Scientist: The target is cyanophycinase from Candidatus Aminicenantes bacterium RBG_13_59_9: MEGLGFLKTAIIDQHFATRKRHNRLISLVAEHPRLLGIGIDEETAIVVGPDDQFEVIGNRNVIVYDASDATVTVTPAKAVGFHGMKMHVLLAGDRFDLERREAVR

The starting binder is a nanobody, numbered sequentially: QVQLQESGGGLVQAGGSLRLSCAASGTLSDNYVMGWYRQAPGKEREFVATILNDGITYYADSVKGRFTISRDNAKNTVYLQMNSLKPEDTAVYYCAVRSAYGGGTVLRIDYWGQGTQVTVSS

Predicted structure:
Amino acid sequence: MEGLGFLKTAIIDQHFATRKRHNRLISLVAEHPRLLGIGIDEETAIVVGPDDQFEVIGNRNVIVYDASDATVTVTPAKAVGFHGMKMHVLLAGDRFDLERREAVR
Amino acid sequence: QVQLQESGGGLVQAGGSLRLSCAASGTLSDNYVMGWYRQAPGKEREFVATILNDGITYYADSVKGRFTISRDNAKNTVYLQMNSLKPEDTAVYYCAVRSAYGGGTVLRIDYWGQGTQVTVSS
């Protein structure tokens, strides 16, 4: 809502690789497969334009997890399994289409 | 509403320097940041540099070490010092004002300037 309404379909996690939060974001995306998981490392930012694309700037990477076509299973013991999650690792200058869920190089 | 005025463009020989300025007028939100983009003929607009409110800077790889972004908060003005210019730096340079979120890790482009032409001849 407050200026991030254009990212309602994504979970953003900052300091991502430095904090070793890959498993946490993967689990959140598997539980909410309609949301993209976007992990932004330190010294790195995304610039979101009006065309629902973002560009990566900075020194490290951005990781995108997309479970929209994945098969997800959650057991009664709350273990989460999945098949077919897509992962994108983006560097400065790379662009990503949030609506199409595809890299644009 | 925000208005952006770029200045400082022009014709310069390769190896030369130029300093661009962009002054913002109007009402800016507390979390705005300013930066520069450029667009060469027949190409898409590309990121050049940005400076956050806490002084952190980002640069495109193609300009790193040659261009320096700075700002004067009292004047709501951002500057781009361009040194060691190359013919491939020829473009219209646009000032941009962006909203910054998550401590500057997510930026949204809000306003563009009209552009100032930089031409670098060999």
């Amino acid at each position: 809502m407050e200026g991030l309404g254009f990212l309602k379909t994504a979970i953003i996690d900052q300091h991502f690789a430095t904090r070793k939060r890959h498993n946490r974001l993967i689990s959140l995306v598997a539980e909410h497969p309609r949301l993209l998981g976007i992990g932004i490392d330190e010294e790195t930012a995304i610039v979101v334009g009006p065309d629902d694309q973002f560009e990566v700037i900075g020194n490290r990477n951005v990781i995108v997890y997309d479970a929209s076509d994945a098969t997800v299973t959650v057991t009664p013991a709350k273990a989460v399994g999945f098949h077919g999650m897509k992962m994108h690792v983006l560097l400065a200058g790379d662009r990503f289409d949030l609506e199409r869920r595809e890299a644009v190089r | 509403q925000v208005q952006l005025q770029e200045s400082g463009g022009g014709l310069v020989q390769a190896g030369g320097s130029l300093r661009l300025s962009c002054a913002a007028s109007g009402t800016l939100s507390d979390n705005y940041v300013m930066g520069w983009y450029r667009q060469a003929p027949g190409k898409e607009r590309e990121f050049v540099a940005t400076i956050l409110n806490d002084g952190i800077t980002y640069y495109a790889d193609s300009v790193k070490g040659r261009f320096t972004i700075s700002r004067d908060n009292a004047k709501n003005t951002v500057y781009l010092q361009m040194n060691s210019l190359k013919p491939e730096d020829t473009a219209v340079y646009y000032c941009a004002v962006r909203s910054a979120y998550g401590g500057g890790t997510v930026l949204r482009i809000d306003y563009w300037g009209q552009g100032t032409q930089v031409t670098v001849s060999s």

Colleague: Every structure and binding effect here is computed rather than measured.

Scientist: Should G102N, in the binder's CDR3, be considered a gain-of-binding mutation?

Colleague: Yes, it is predicted to gain binding. Glycine only grazes the target's Q14, whereas asparagine hydrogen-bonds to it. Pairing two amide side chains plausibly helps secure the loop. This becomes the working design.

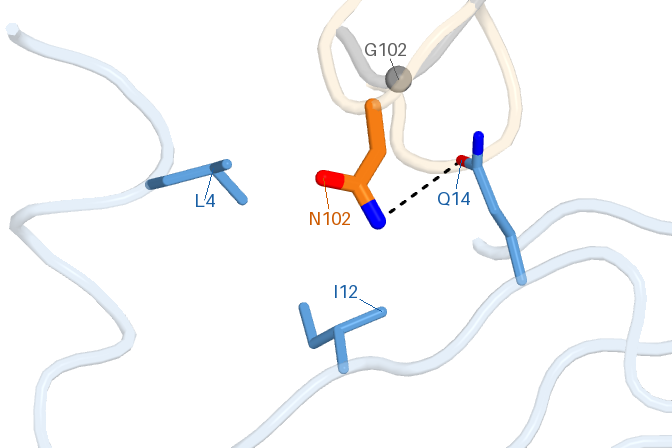
G102N near target L4, I12 and Q14, with the old side chain gray, the new one orange and target residues blue. Each close-up shows one of several predicted models, with close polar atoms joined by dashes; some don't hold up in repeat predictions, and the text doesn't count them.

Scientist: Does binding get worse or better with L107Y and I109L, both in CDR3?

Colleague: Much worse, most likely. The original residues pack against target V47 and form backbone hydrogen bonds, L107 with target I46 and V48, and I109 with V48, like a strand joining a sheet. The variant has no reliable placement, so I can't say which mutation is responsible.

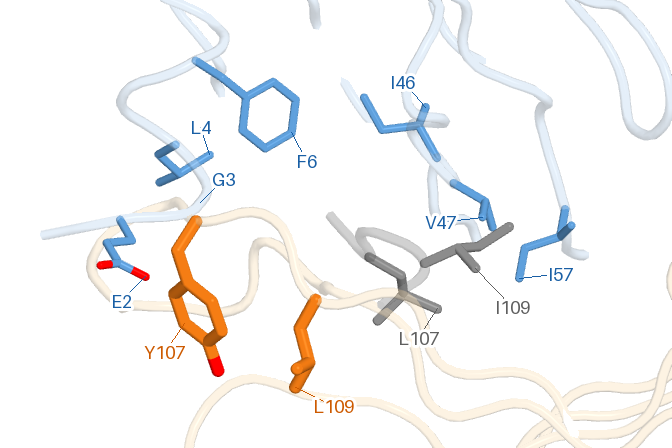
L107Y and I109L, overlaid on the earlier pose, near target I46 and V47.

Scientist: Do S29P in CDR1 and T105P in CDR3 leave the target bound more firmly than the working design does?

Colleague: No, far less firmly, by prediction. Binder S29 has no lasting target contact, but T105 hydrogen-bonds to target Q14, rests against I40 and pairs with the backbone of I46. With both prolines, no convincing binding arrangement emerges.

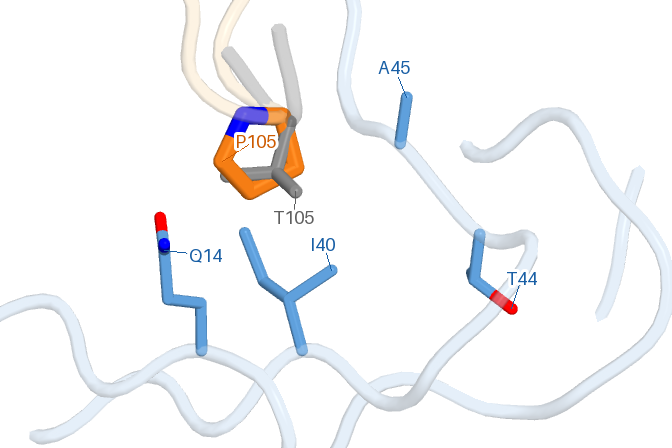
T105P near target Q14, I40, T44 and A45.

Scientist: Would T105P alone count as a gain?

Colleague: No, a large loss is predicted, again without a dependable pose, so S29P isn't needed for the drop. Proline removes the hydroxyl available to target Q14 and restricts the backbone. Either might matter in this version of the loop.

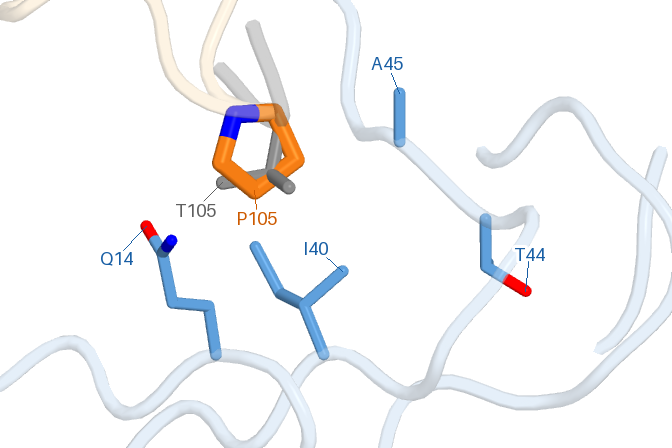
T105P beside target Q14, I40, T44 and A45.

Scientist: Is binding worse or better with G103A and R108P in CDR3?

Colleague: Far worse, most likely. Binder G103 has no steady contact, and R108 only brushes target G3 and V48. The variant's placement is uncertain. Proline might distort the strand between binder L107 and I109, or alanine might hinder a turn that needs glycine's flexibility.

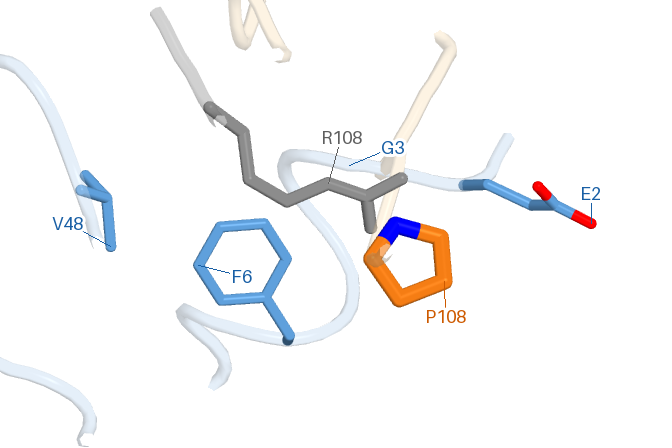
R108P, overlaid on the earlier pose, near target G3, F6 and V48.

Scientist: Is the target held more firmly with Y58M in CDR2 and V106I in CDR3?

Colleague: No, the prediction is less firmly. Methionine covers the same target residues as tyrosine: E43, T44, A45, I57 and G58. Isoleucine keeps target I12 and I46 and trades L4 for F6 and I40. The contacts don't explain the loss, though a flexible methionine may fit less snugly than a flat ring.

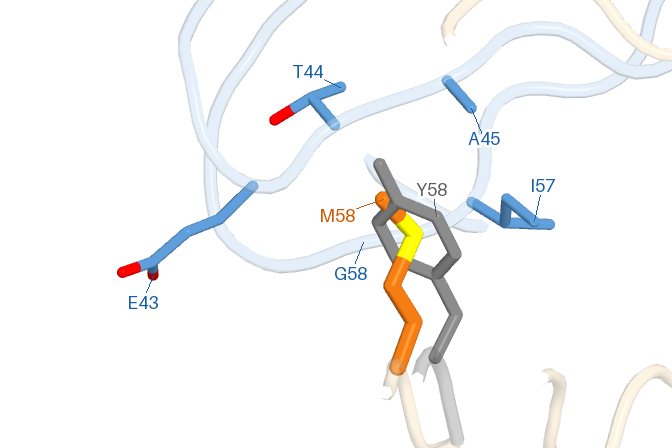
Y58M against target E43, T44, A45, I57 and G58.

Scientist: Should T105L with R108F be considered a gain-of-binding variant?

Colleague: No, it is expected to lose a great deal. Leucine cannot reproduce threonine's side-chain hydrogen bond to target Q14, and phenylalanine replaces a lightly engaged, charged residue with a hydrophobic ring. Without a trustworthy pose, I can't single out either.

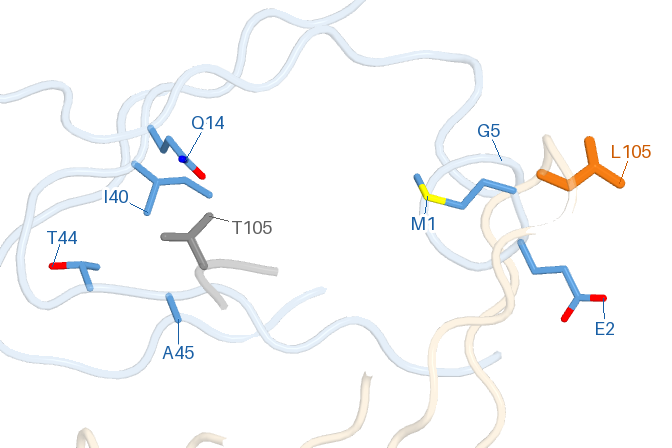
T105L, overlaid on the earlier pose, near target Q14, I40, T44 and A45.

Scientist: Does binding get worse or better with R98L, at the base of CDR3, plus T105P?

Colleague: Much better, most likely, and this becomes the working design. Proline gives up the hydrogen bond to target Q14 but packs against Q14, I40 and A45. The backbone bond to I46 survives, presumably through proline's carbonyl. Since T105P alone fares badly, R98L makes the difference in this pairing. Yet leucine, like arginine, only skims target V47, so I suspect an indirect effect on how the loop sits.

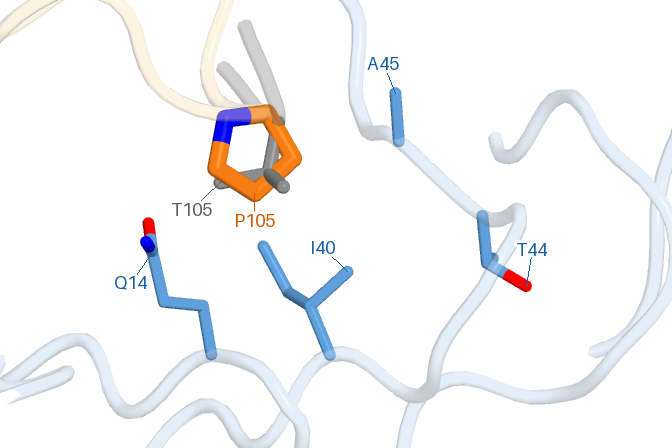
T105P with target Q14, I40, T44 and A45.

Scientist: Do S99T and P105A, both in CDR3, leave the target bound more firmly?

Colleague: Yes, more firmly in the predictions, and both carry forward. Neither residue at binder position 99 contacts the target steadily. Alanine loses target A45 but keeps Q14, I40 and the backbone bond to I46. Meanwhile, binder N102 gains a backbone hydrogen bond to Q14, and V106 loses target I12. The loop may settle more comfortably, though neither mutation can take sole credit.

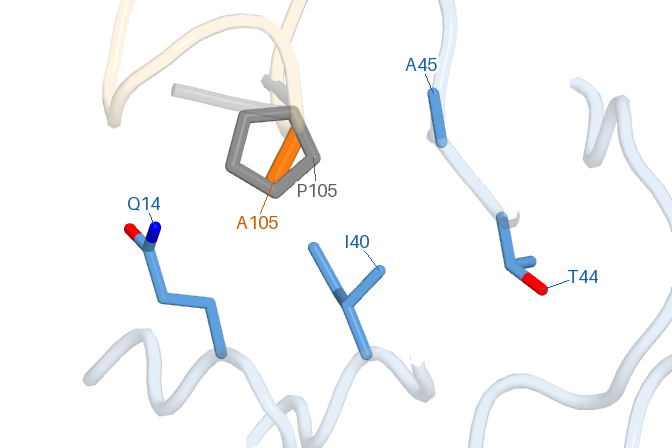
P105A near target Q14, I40, T44 and A45.

Scientist: Is the reversion N102G a gain?

Colleague: No, predicted binding is about neutral, so N102 stays. Glycine loses the side-chain hydrogen bond to target Q14 but keeps the backbone one. That bond may make asparagine less important than it was at the start.

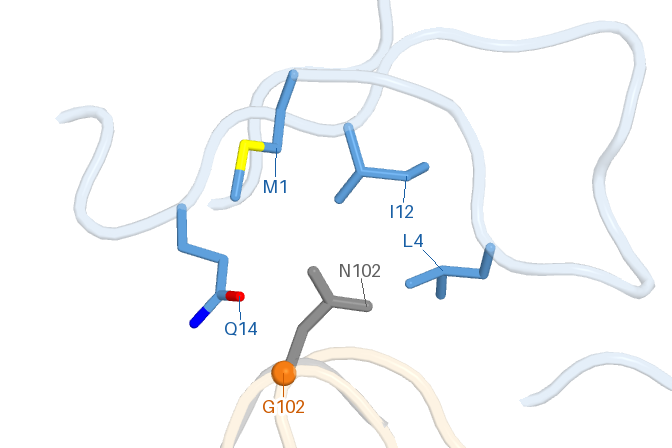
N102G near target L4, I12 and Q14.

Scientist: Can you tell me whether binding gets worse or better with T50K and Y58W in CDR2?

Colleague: Much worse, most likely. Lysine packs against target I57, which threonine hardly reaches, and tryptophan covers the same patch as tyrosine. Those contacts don't account for the drop. A charge beside hydrophobic I57 could be costly, as could the larger ring.

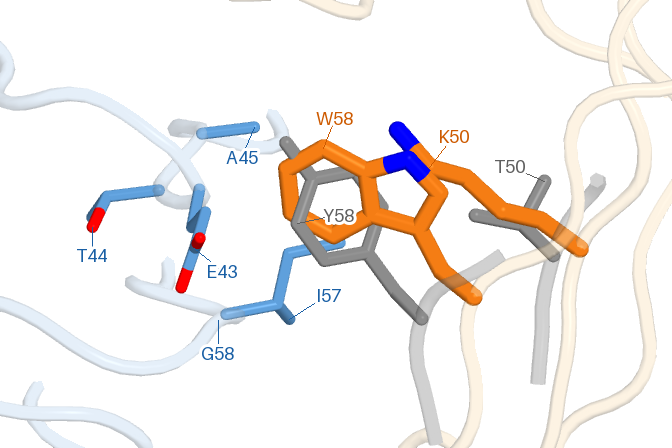
Y58W and T50K near target E43, T44, A45, I57 and G58.

Scientist: Does Y58E hold the target more firmly than the working design does?

Colleague: No, it is modelled as holding far less firmly. Tyrosine's broad packing gives way to glancing contacts with target E43, I57, G58 and N59. Glutamate lacks the ring's flat surface and brings a negative charge near E43, both plausible penalties.

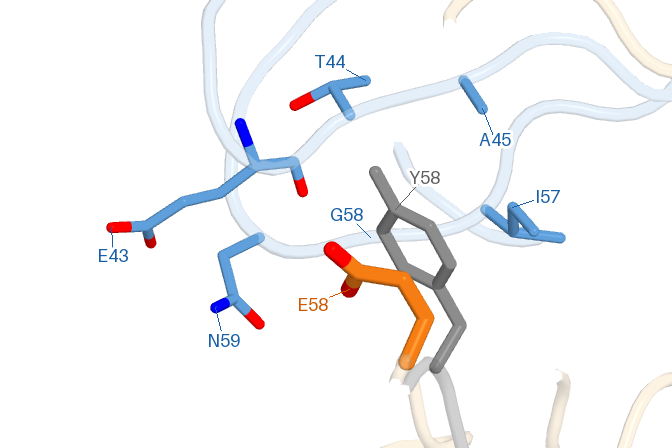
Y58E near target E43, T44, A45, I57, G58 and N59.

Scientist: Should A105I with L107T be considered a gain?

Colleague: No, predicted binding falls sharply. Isoleucine retains alanine's contacts. Threonine keeps the backbone bonds to target I46 and V48 but loses leucine's packing on V47. That suggests strand pairing needs hydrophobic support, although isoleucine could also contribute to the loss.

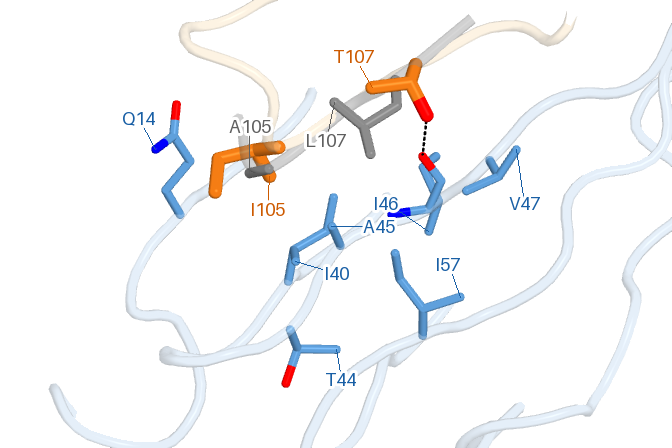
A105I and L107T near target Q14, I40, I46 and V47.

Scientist: Is binding worse or better with A105F?

Colleague: Most likely neither, so alanine stays. Phenylalanine keeps the packing on target Q14 and I40 and the backbone bond to I46, and also reaches H15. There seems to be room for a ring here, but little reward.

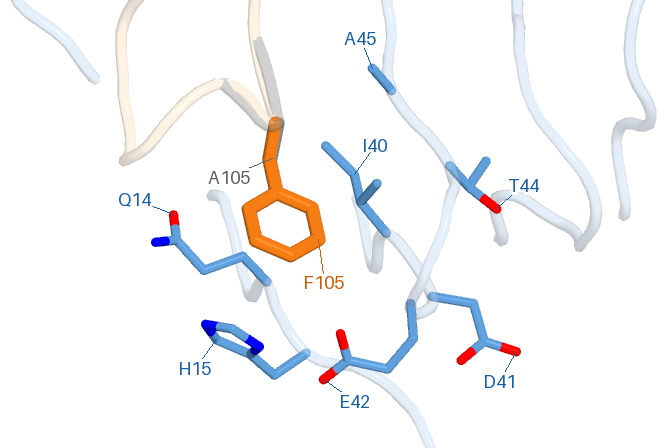
A105F near target Q14, H15 and I40.

Scientist: I'm curious whether Y58E with Y101L, in CDR3, binds more firmly.

Colleague: No, far less firmly, as computed. Glutamate touches target I57 and G58 and hydrogen-bonds to the G58 backbone, but loses E43, T44 and A45. Leucine keeps target L4 while losing the tyrosine's contact with F6. Y58E is very damaging alone, so this says little about Y101L.

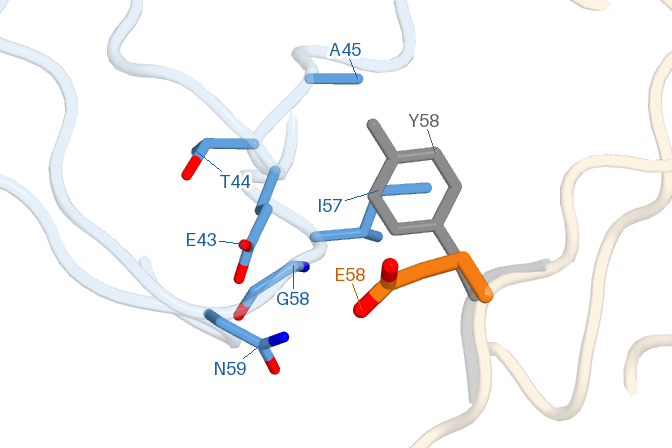
Y58E beside target E43, T44, A45, I57 and G58.

Scientist: Are D30S in CDR1 and A105T together a gain?

Colleague: No, they are predicted to be about neutral and aren't kept. Binder position 30 has no regular target contact either way. Threonine preserves alanine's contacts and adds a hydrogen bond to target Q14, while binder N102 loses its backbone bond to Q14. One bond may simply offset the other.

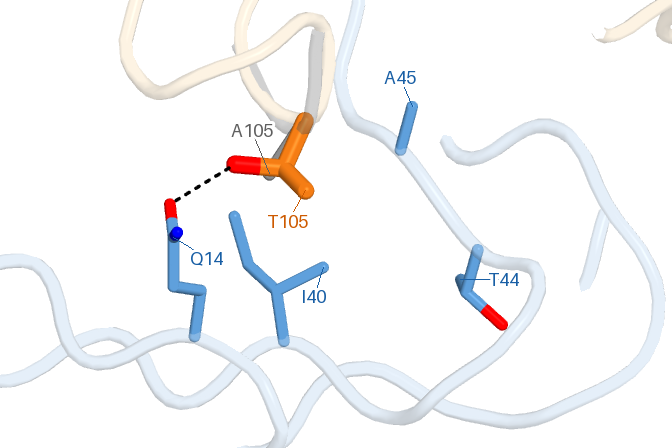
A105T near target Q14, I40, T44 and A45.

Scientist: Does binding get worse or better with Y101V and R108D?

Colleague: Far worse, most likely. In the working design, Y101 lies against target L4 and F6, and R108 against F6. Valine only grazes F6 and Q14, and aspartate only V48. Both shorter side chains withdraw from this hydrophobic target loop, a plausible cause, though charge reversal may also matter.

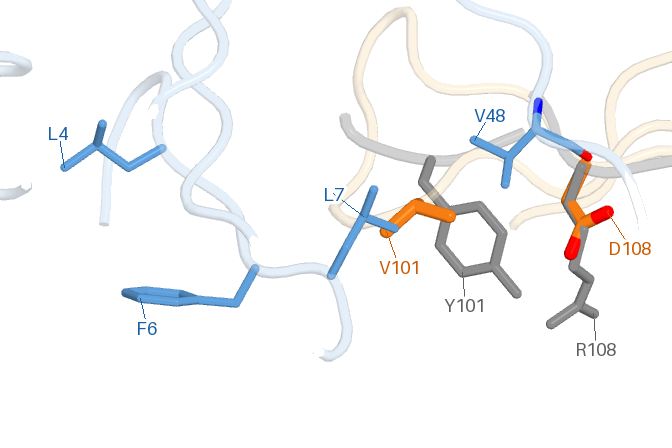
Y101V and R108D near target L4, F6, L7 and V48.

Scientist: Is the target bound more firmly with V106F and R108M?

Colleague: No, less firmly, according to the prediction. Valine sits against target L4 and I46. Phenylalanine keeps I46 and loses L4, reaching F6, L7, I12 and V48 instead. Methionine contacts target G3 in place of arginine's F6. The ring may crowd the site, or arginine's contact may be missed.

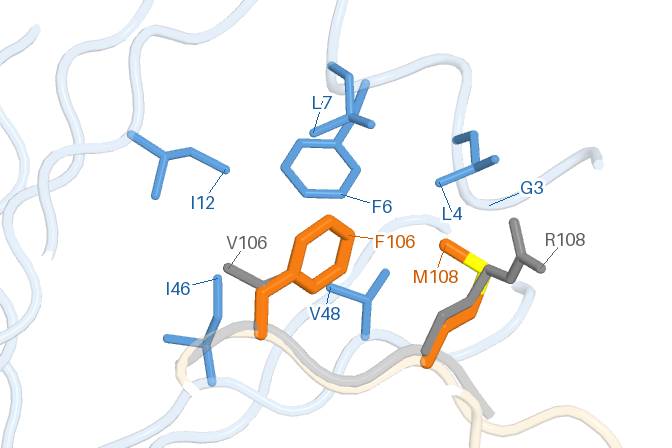
V106F and R108M near target G3, L4, F6, L7, I12, I46 and V48.

Scientist: Should L98W with I109M be considered a gain-of-binding variant?

Colleague: No, it is predicted to lose binding. Tryptophan packs against target V47 more than leucine does, while methionine loses isoleucine's V47 contact and keeps the backbone bond to V48. Elsewhere, binder R45 gains a backbone hydrogen bond to target R95, N102 reaches target I12 and W112 reaches target P50, but A105 loses target Q14. The interface seems to shift, and the added contacts evidently don't compensate.

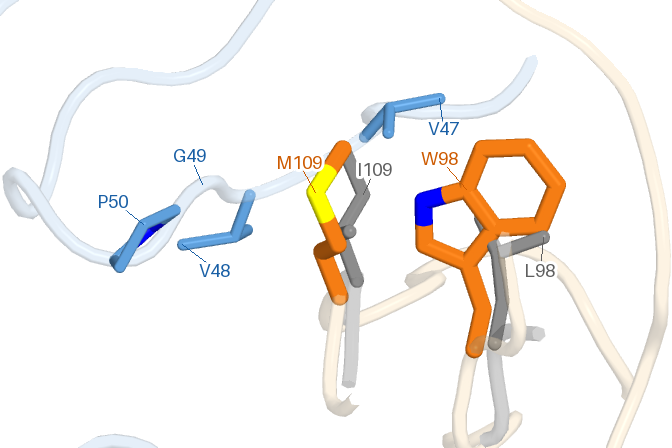
I109M and L98W near target V47, V48, G49 and P50.

Scientist: Which design is best overall?

Colleague: The one carrying R98L, S99T, G102N and T105A. It is predicted to bind far better than the start, with a confidently modelled interface.

Its sequence is: QVQLQESGGGLVQAGGSLRLSCAASGTLSDNYVMGWYRQAPGKEREFVATILNDGITYYADSVKGRFTISRDNAKNTVYLQMNSLKPEDTAVYYCAVLTAYNGGAVLRIDYWGQGTQVTVSS

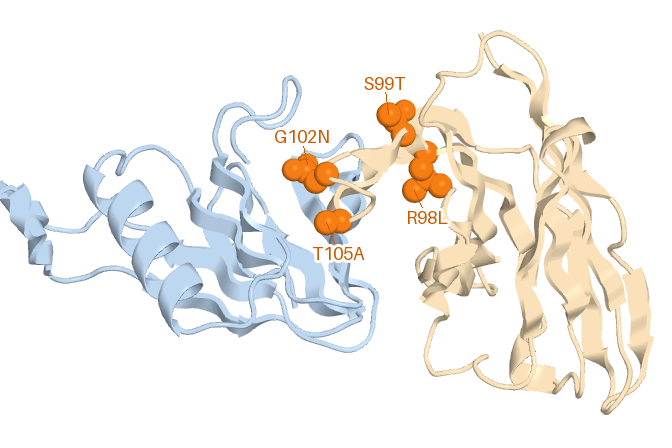
The final complex, with the target pale blue, the binder pale orange and side chains that differ from the start as orange spheres.

Scientist: What does this target want from a binder?

Colleague: The predictions favor a CDR3 that runs alongside the target's strand, with binder positions 105, 107 and 109 making backbone bonds to target I46 and V48. L107 and I109 add aliphatic packing on target V47. Next to them, the favored arrangement has compact V106 on target L4 and I46, aromatic Y101 on L4 and F6, and long R108 on F6. Evidence for these side chains comes from paired mutations, so their individual shares are uncertain.

The clearest preference is at binder position 58, where tyrosine spreads across target E43, T44, A45, I57 and G58. In the framework, binder F47 meets target I57, K64 hydrogen-bonds to target N59, and E44 forms a salt bridge with target R95, though none is tested by mutation.

Near target Q14 there is more freedom. With L98 and T99 in place, binder position 102 accepts asparagine or glycine, and 105 accepts alanine, phenylalanine and apparently threonine. Leucine at 98 is favored despite little direct contact, at least alongside P105.

The predictions argue against glutamate at 58, against proline at 105 while R98 remains, and against designs that give up packing on target V47 or F6. Extra bulk or extra contacts alone don't bring better predicted binding.